# Substitutions in a minibinder against a STAS-like domain

The target is a STAS-like domain-containing protein from Gammaproteobacteria; the sequence shown may be a single domain of it. The binder is a helical minibinder of 63 residues.

Target sequence: MNTIKVFELSGKNAVSIQGGRKLHEKIKDDLLAGRSVELDFEGVKIFASPFFNSSIGVFIKDIPIQTLMQRLEVKNLEQNGKELLNHVIDNAIRYYKSEGSIKNAFDEDPSEH

Starting binder: NSNDDEEDFILEMAEEVAEEVRKSGAKDLEEAVENFMVARGFDARDLREWGPGILNALKEILQ

Co-folded model of the target and the binder:
Amino acid sequence: MNTIKVFELSGKNAVSIQGGRKLHEKIKDDLLAGRSVELDFEGVKIFASPFFNSSIGVFIKDIPIQTLMQRLEVKNLEQNGKELLNHVIDNAIRYYKSEGSIKNAFDEDPSEH
Amino acid sequence: NSNDDEEDFILEMAEEVAEEVRKSGAKDLEEAVENFMVARGFDARDLREWGPGILNALKEILQ
Repeated sequence: MNTIKVFELSGKNAVSIQGGRKLHEKIKDDLLAGRSVELDFEGVKIFASPFFNSSIGVFIKDIPIQTLMQRLEVKNLEQNGKELLNHVIDNAIRYYKSEGSIKNAFDEDPSEH
Repeated sequence: NSNDDEEDFILEMAEEVAEEVRKSGAKDLEEAVENFMVARGFDARDLREWGPGILNALKEILQ
């Protein structure tokens, strides 16, 4: 399992799209190949949604949520950071579900929900 | 401590907004903060969390 020190990518402020893209690039190959990744937030103090959206939220498009939760481990993330990450993931699920629902609205099997 | 880190972040953001306001001549500071944050991908939750502090700091910088 690869461990990524997020502080080395973002510094103490995990707030920008650019910082999130750096993290995304570091972990995408492992996650898409079915390997687990651990994110270590030691030293990271400030969190905002652009960072989590661009680093993690975008995976919801390509990876089922239960699989992502099994492959992505997080440590040293403060409670407010965990709450924000969960918020970002919930938003991403709704966004990509809405996109898929539009595409398949007339073909949906009644037994699917 | 984490309060100092938040104050540092808020001040850094307010200084960036101040530079944009001085350059643009914007008069509605609340709108300037909101536009700055939305342009950088901050959502409504971020705006509620950080917006008021950034606006207050911005007003002190520009007074």

The site on the target combines loop residues (K12, N13, V15 and K45 through A48) with helical ones (I17, S49, P50, N53, E83, L84, H87 and N91), offering charged, polar and nonpolar surfaces side by side.

All structures and binding outcomes here come from computational prediction, not from measurement. Each mutant is made from the best design so far, called the parent, and compared with it. Substitutions always refer to the binder.

## 1. F9L

Q: What happens when F9, in the binder's first helix, becomes leucine?

A: Predicted binding is much weaker. The parent's F9 rests against target V15 and I46, whereas the mutant cannot be placed on the target with confidence. Leucine is also hydrophobic, but it probably lacks the reach and broad face needed to cover this patch.

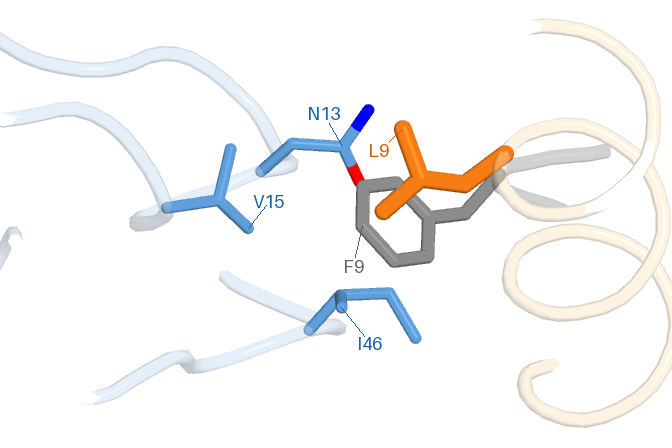
F9L beside target N13, V15 and I46, with the old side chain gray, the new one orange and target residues blue, as in all close-ups. Each close-up shows one of several predicted models, with close polar atoms joined by dashes; a bond that most other predictions lack is treated as absent in the text.

## 2. D46P

Q: How does proline fare in place of D46, in the third helix?

A: It weakens predicted binding sharply. D46 lies against target S49 and hydrogen-bonds to both its side chain and its backbone; with proline, no reliable complex emerges. Proline cannot supply those bonds and may also distort the helix.

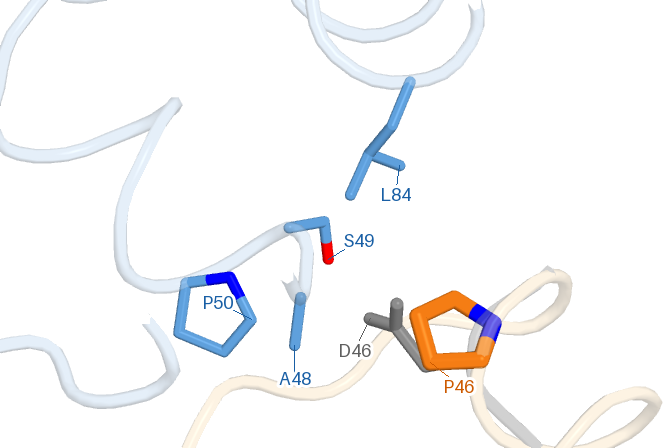
D46P laid onto the parent's pose, near target A48, S49, P50 and L84.

## 3. F9N

Q: What does asparagine do at position 9?

A: Predicted binding is again far weaker. The binder's placement becomes uncertain once the ring that meets target V15 and I46 is gone. A small polar amide is a poor partner for these nonpolar residues, and together with F9L this suggests a need for a large hydrophobic group.

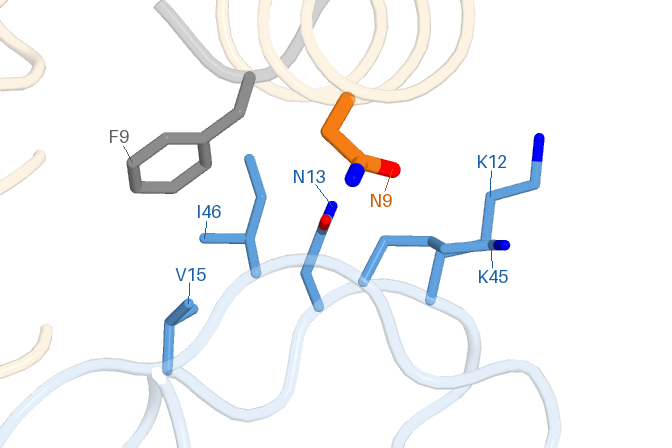
F9N with target K12, N13, V15, K45 and I46.

## 4. D43N

Q: What follows from D43N, in the loop between the second and third helices?

A: Predicted binding is about the same. D43 only grazes target S49, H87 and N91, while asparagine forms a hydrogen bond to S49. Exchanging the charge for that bond brings no clear advantage, so the parent keeps D43.

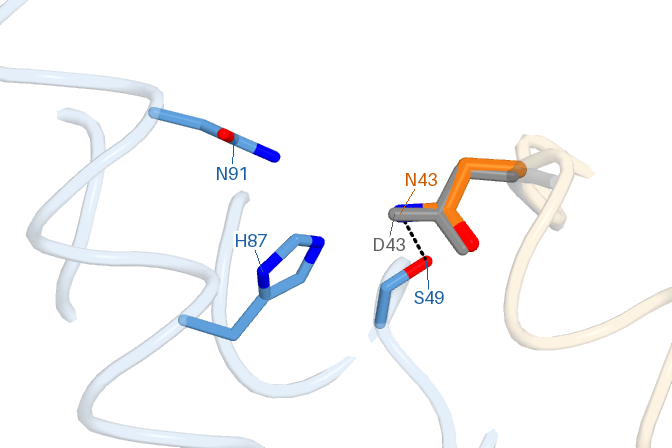
D43N with target S49, H87 and N91.

## 5. R40W

Q: What is the effect of replacing R40, in the second helix, with tryptophan?

A: The mutant is predicted to bind much more weakly. R40 makes only glancing contact with target I17 and P50, yet tryptophan leaves the binding arrangement unresolved. So little contact does not explain the loss; the rigid, bulky ring may disturb the binder's shape or its approach.

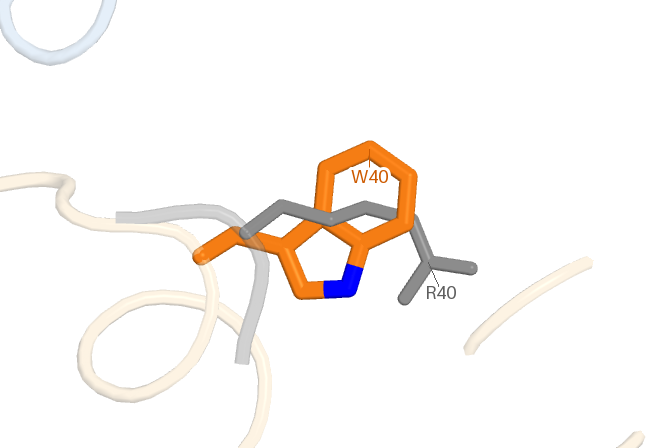
R40W, with no target residue close enough to be drawn.

## 6. W50N

Q: How does the binder respond when W50, in the third helix, becomes asparagine?

A: Its predicted binding is far weaker. W50 leans on target I46, and the mutant has no dependable docked structure. Asparagine probably offers too little nonpolar surface to cover the isoleucine, and losing the ring could also loosen the binder's own packing.

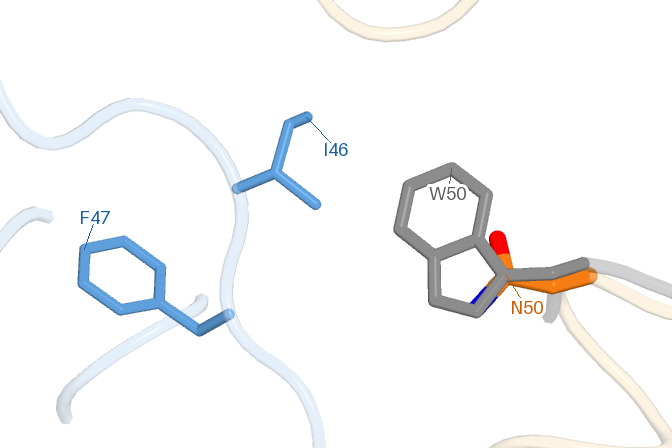
W50N beside target I46 and F47.

## 7. D5E

Q: What comes of lengthening D5, in the first helix, to glutamate?

A: Much weaker predicted binding results. D5 forms a salt bridge with target K12 and sits against target K45; E5 keeps the K45 contact but loses the bridge. The charge is unchanged, so the extra carbon likely puts the carboxylate out of position.

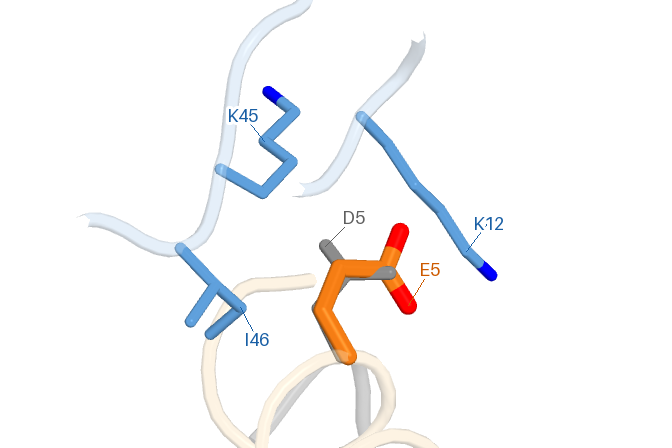
D5E with target K12, K45 and I46.

## 8. R40L

Q: How does leucine fare at position 40?

A: Predicted binding is essentially unchanged, and the parent keeps R40. Leucine brushes target I17 and P50 just as arginine does. The positive charge therefore seems dispensable, which points to size or shape as the difficulty with tryptophan.

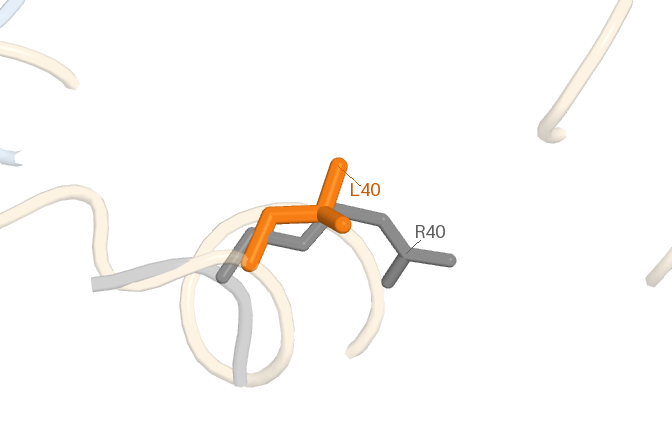
R40L, with no target residue near enough to appear.

## 9. F42T

Q: What happens when F42, in the loop before the third helix, becomes threonine?

A: Predicted binding weakens greatly. The parent's ring lies across target A48 and P50, while the mutant's position on the target is uncertain. Aromatic rings fit well against proline, and the short, partly polar threonine probably cannot span this surface.

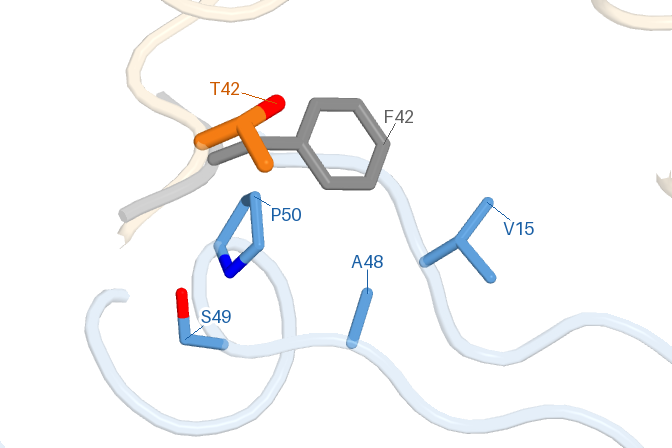
F42T laid onto the parent's pose, with target V15, A48, S49 and P50.

## 10. D5S

Q: What does serine do at position 5?

A: It makes predicted binding much weaker. Like glutamate, serine stays against target K45 but forms no salt bridge with target K12. Both mutants lose the same interaction, suggesting that this position needs a negative charge at aspartate's length.

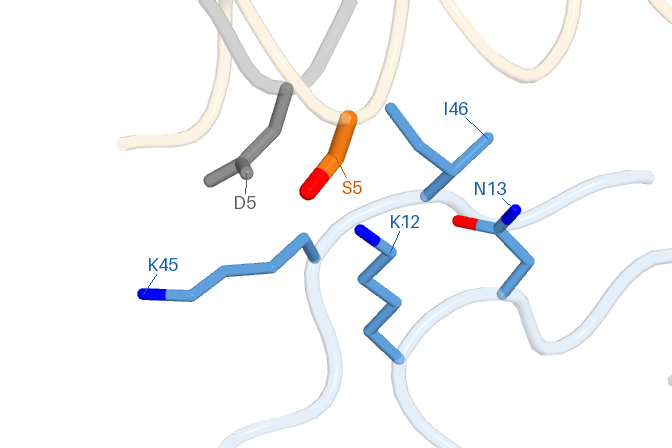
D5S with target K12, N13, K45 and I46.

## 11. N1S

Q: What follows when the binder's first residue, N1, becomes serine?

A: Predicted binding is stronger, and this mutant becomes the parent. N1 has no lasting contact with the target. S1 settles against target K45, hydrogen-bonds to that residue's backbone, and uses its own backbone to bond with target E78. The smaller side chain may let the end of the chain tuck in closer.

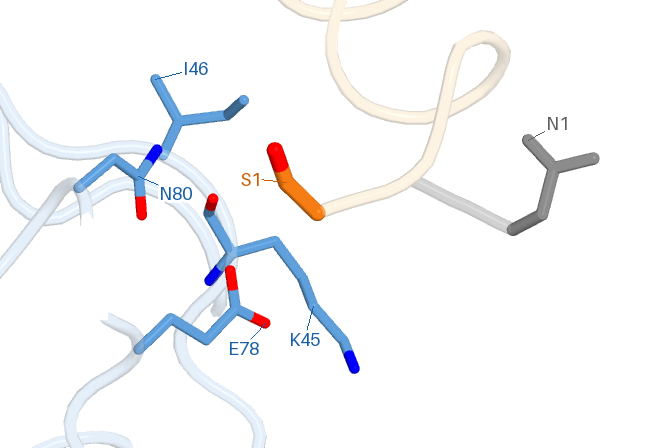
N1S, with the old binder laid onto the new pose, near target K45, I46, E78 and N80.

## 12. F42L

Q: With S1 in place, how does leucine fare at position 42?

A: Predicted binding is far weaker than the parent's. Leucine still reaches target P50 but no longer A48. Elsewhere, binder R45 leaves target L84 and H87, and binder D46 loses its bond to the backbone of target S49. New contacts from binder F9 to target N13 and binder W50 to target A48 do not compensate. Taken with F42T, this suggests that the full ring helps seat the neighbouring helix.

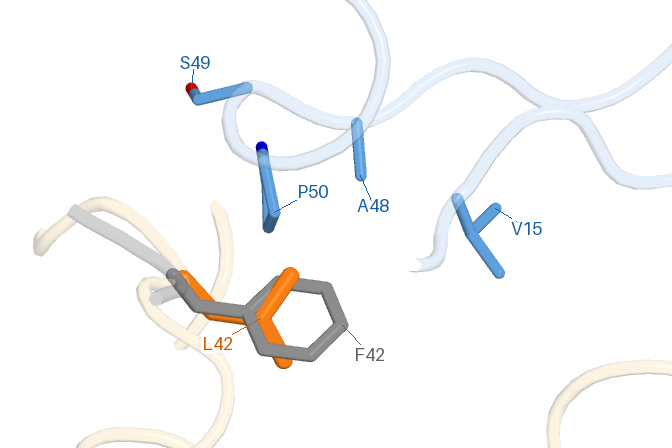
F42L with target V15, A48, S49 and P50.

## 13. F36Y

Q: What is the effect of turning F36, in the second helix, into tyrosine?

A: The mutant is predicted to bind more weakly. Neither residue touches the target consistently, so the contacts do not explain the result. The added hydroxyl might disturb packing within the binder.

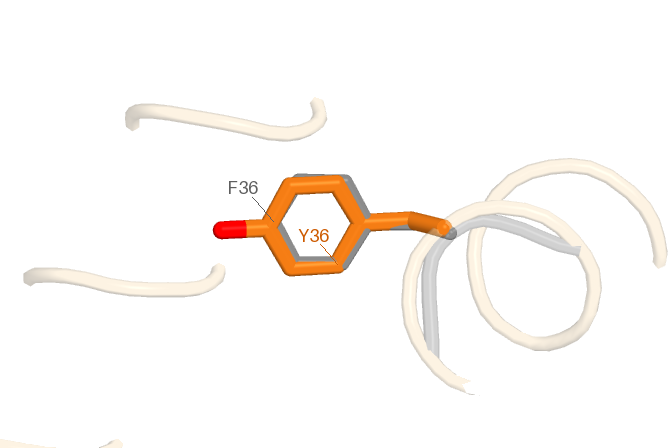
F36Y, with no target residue within drawing distance.

## 14. D46N

Q: What happens when D46 is replaced by its amide, asparagine?

A: Predicted binding becomes much weaker. In this parent, D46 nestles against target A48 and S49 and bonds to the side chain and backbone of S49; N46 only skims A48, S49 and P50. Binder E6, D43 and R45 also lose their respective contacts with target I46, H87 and L84. Binder F9, D43 and W50 gain contacts with target N13, S49 and A48, respectively, without making up the loss. With proline also unfavorable, the carboxylate seems to be what suits the hydrogen-bond donors of S49.

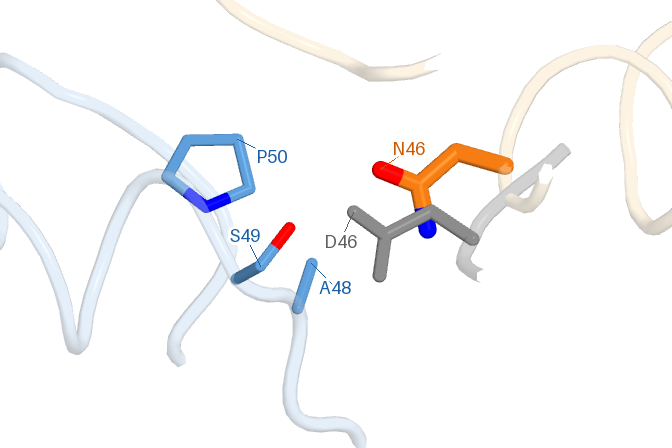
D46N with target A48, S49 and P50.

## 15. E6W

Q: How does tryptophan fare in place of E6, in the first helix?

A: It gives far weaker predicted binding. E6 lies against target I46, presumably through the carbons of its side chain, whereas W6 hardly reaches it. Although more hydrophobic, the ring may be too bulky to fit where binder F9 and W50 already meet I46.

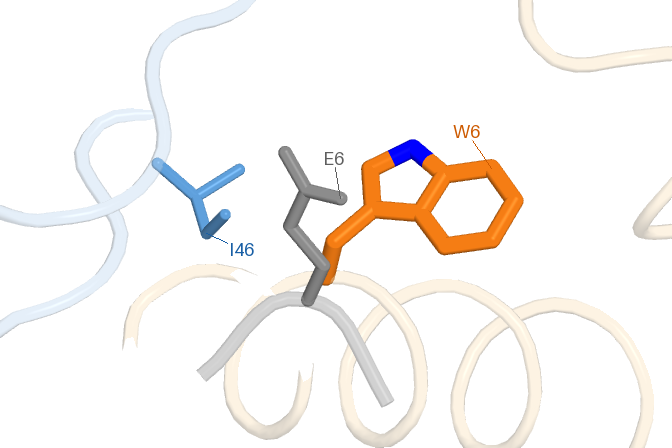
E6W beside target I46.

## 16. S1D

Q: What comes of changing S1 to aspartate?

A: Predicted binding is weaker. Serine's contacts with target K45 and E78 disappear, leaving D1 as detached as the original asparagine. Both of these larger side chains may fit poorly, and aspartate could also be repelled by E78.

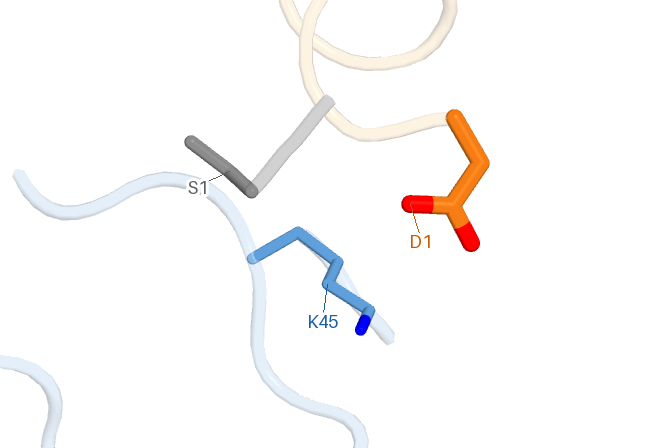
S1D, with the old binder laid onto the new pose, near target K45.

## 17. D43E

Q: What does lengthening D43 to glutamate do?

A: It strengthens predicted binding, and the substitution is kept. In this parent, D43 hydrogen-bonds to target H87. E43 instead lies along target S49 and bonds to target N53. Added reach is the likely benefit, since asparagine, which matches aspartate in length, made little difference in the starting design.

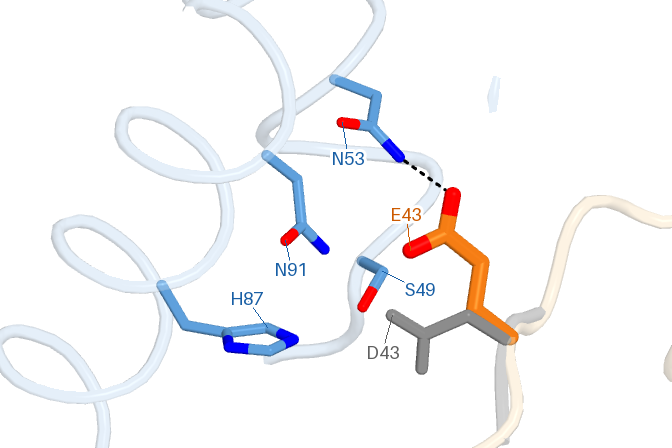
D43E with target S49, N53, H87 and N91.

## What this target wants from a binder

The best design carries N1S and D43E, and its predicted binding is much stronger than that of the starting design, with a confidently modelled interface.

Final binder: SSNDDEEDFILEMAEEVAEEVRKSGAKDLEEAVENFMVARGFEARDLREWGPGILNALKEILQ

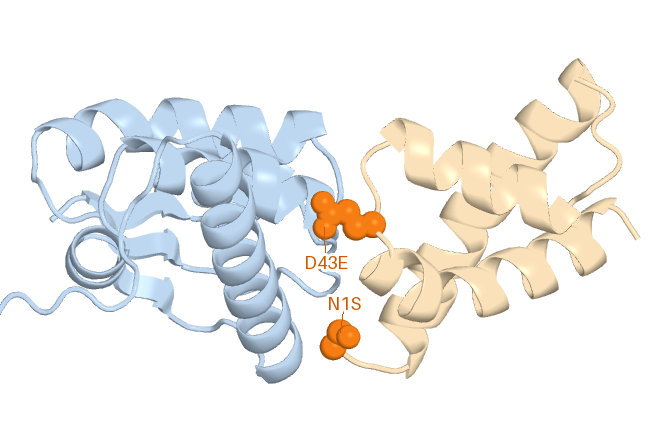
The final complex, with the target pale blue, the binder pale orange and the side chains that differ from the start as orange spheres.

The predictions favor aromatic side chains over the target's nonpolar patches: binder F9 on V15 and I46, binder F42 on A48 and P50, and binder W50 on I46. Every smaller replacement tried weakens predicted binding greatly, including leucine at positions 9 and 42.

They also favor precisely placed acids. Binder D5 pairs with target K12, and binder D46 bonds to target S49. Position 43 does best with the longer glutamate, which reaches target N53, while binder E6 suits the surface of target I46. At position 1, a small serine is preferred, and in the mutant that introduces it, it engages target K45 and E78. The final model also has binder D8 bridging to target K12, binder E12 bonding to target N13 and binder R45 against target H87, though no mutant tests these.

The predictions argue against tryptophan at positions 6 and 40, proline at 46 and aspartate at 1, although position 40 tolerates leucine. Even conservative substitutions call for care: D5E, D46N and F36Y all weaken predicted binding, the last without any consistent contact with the target.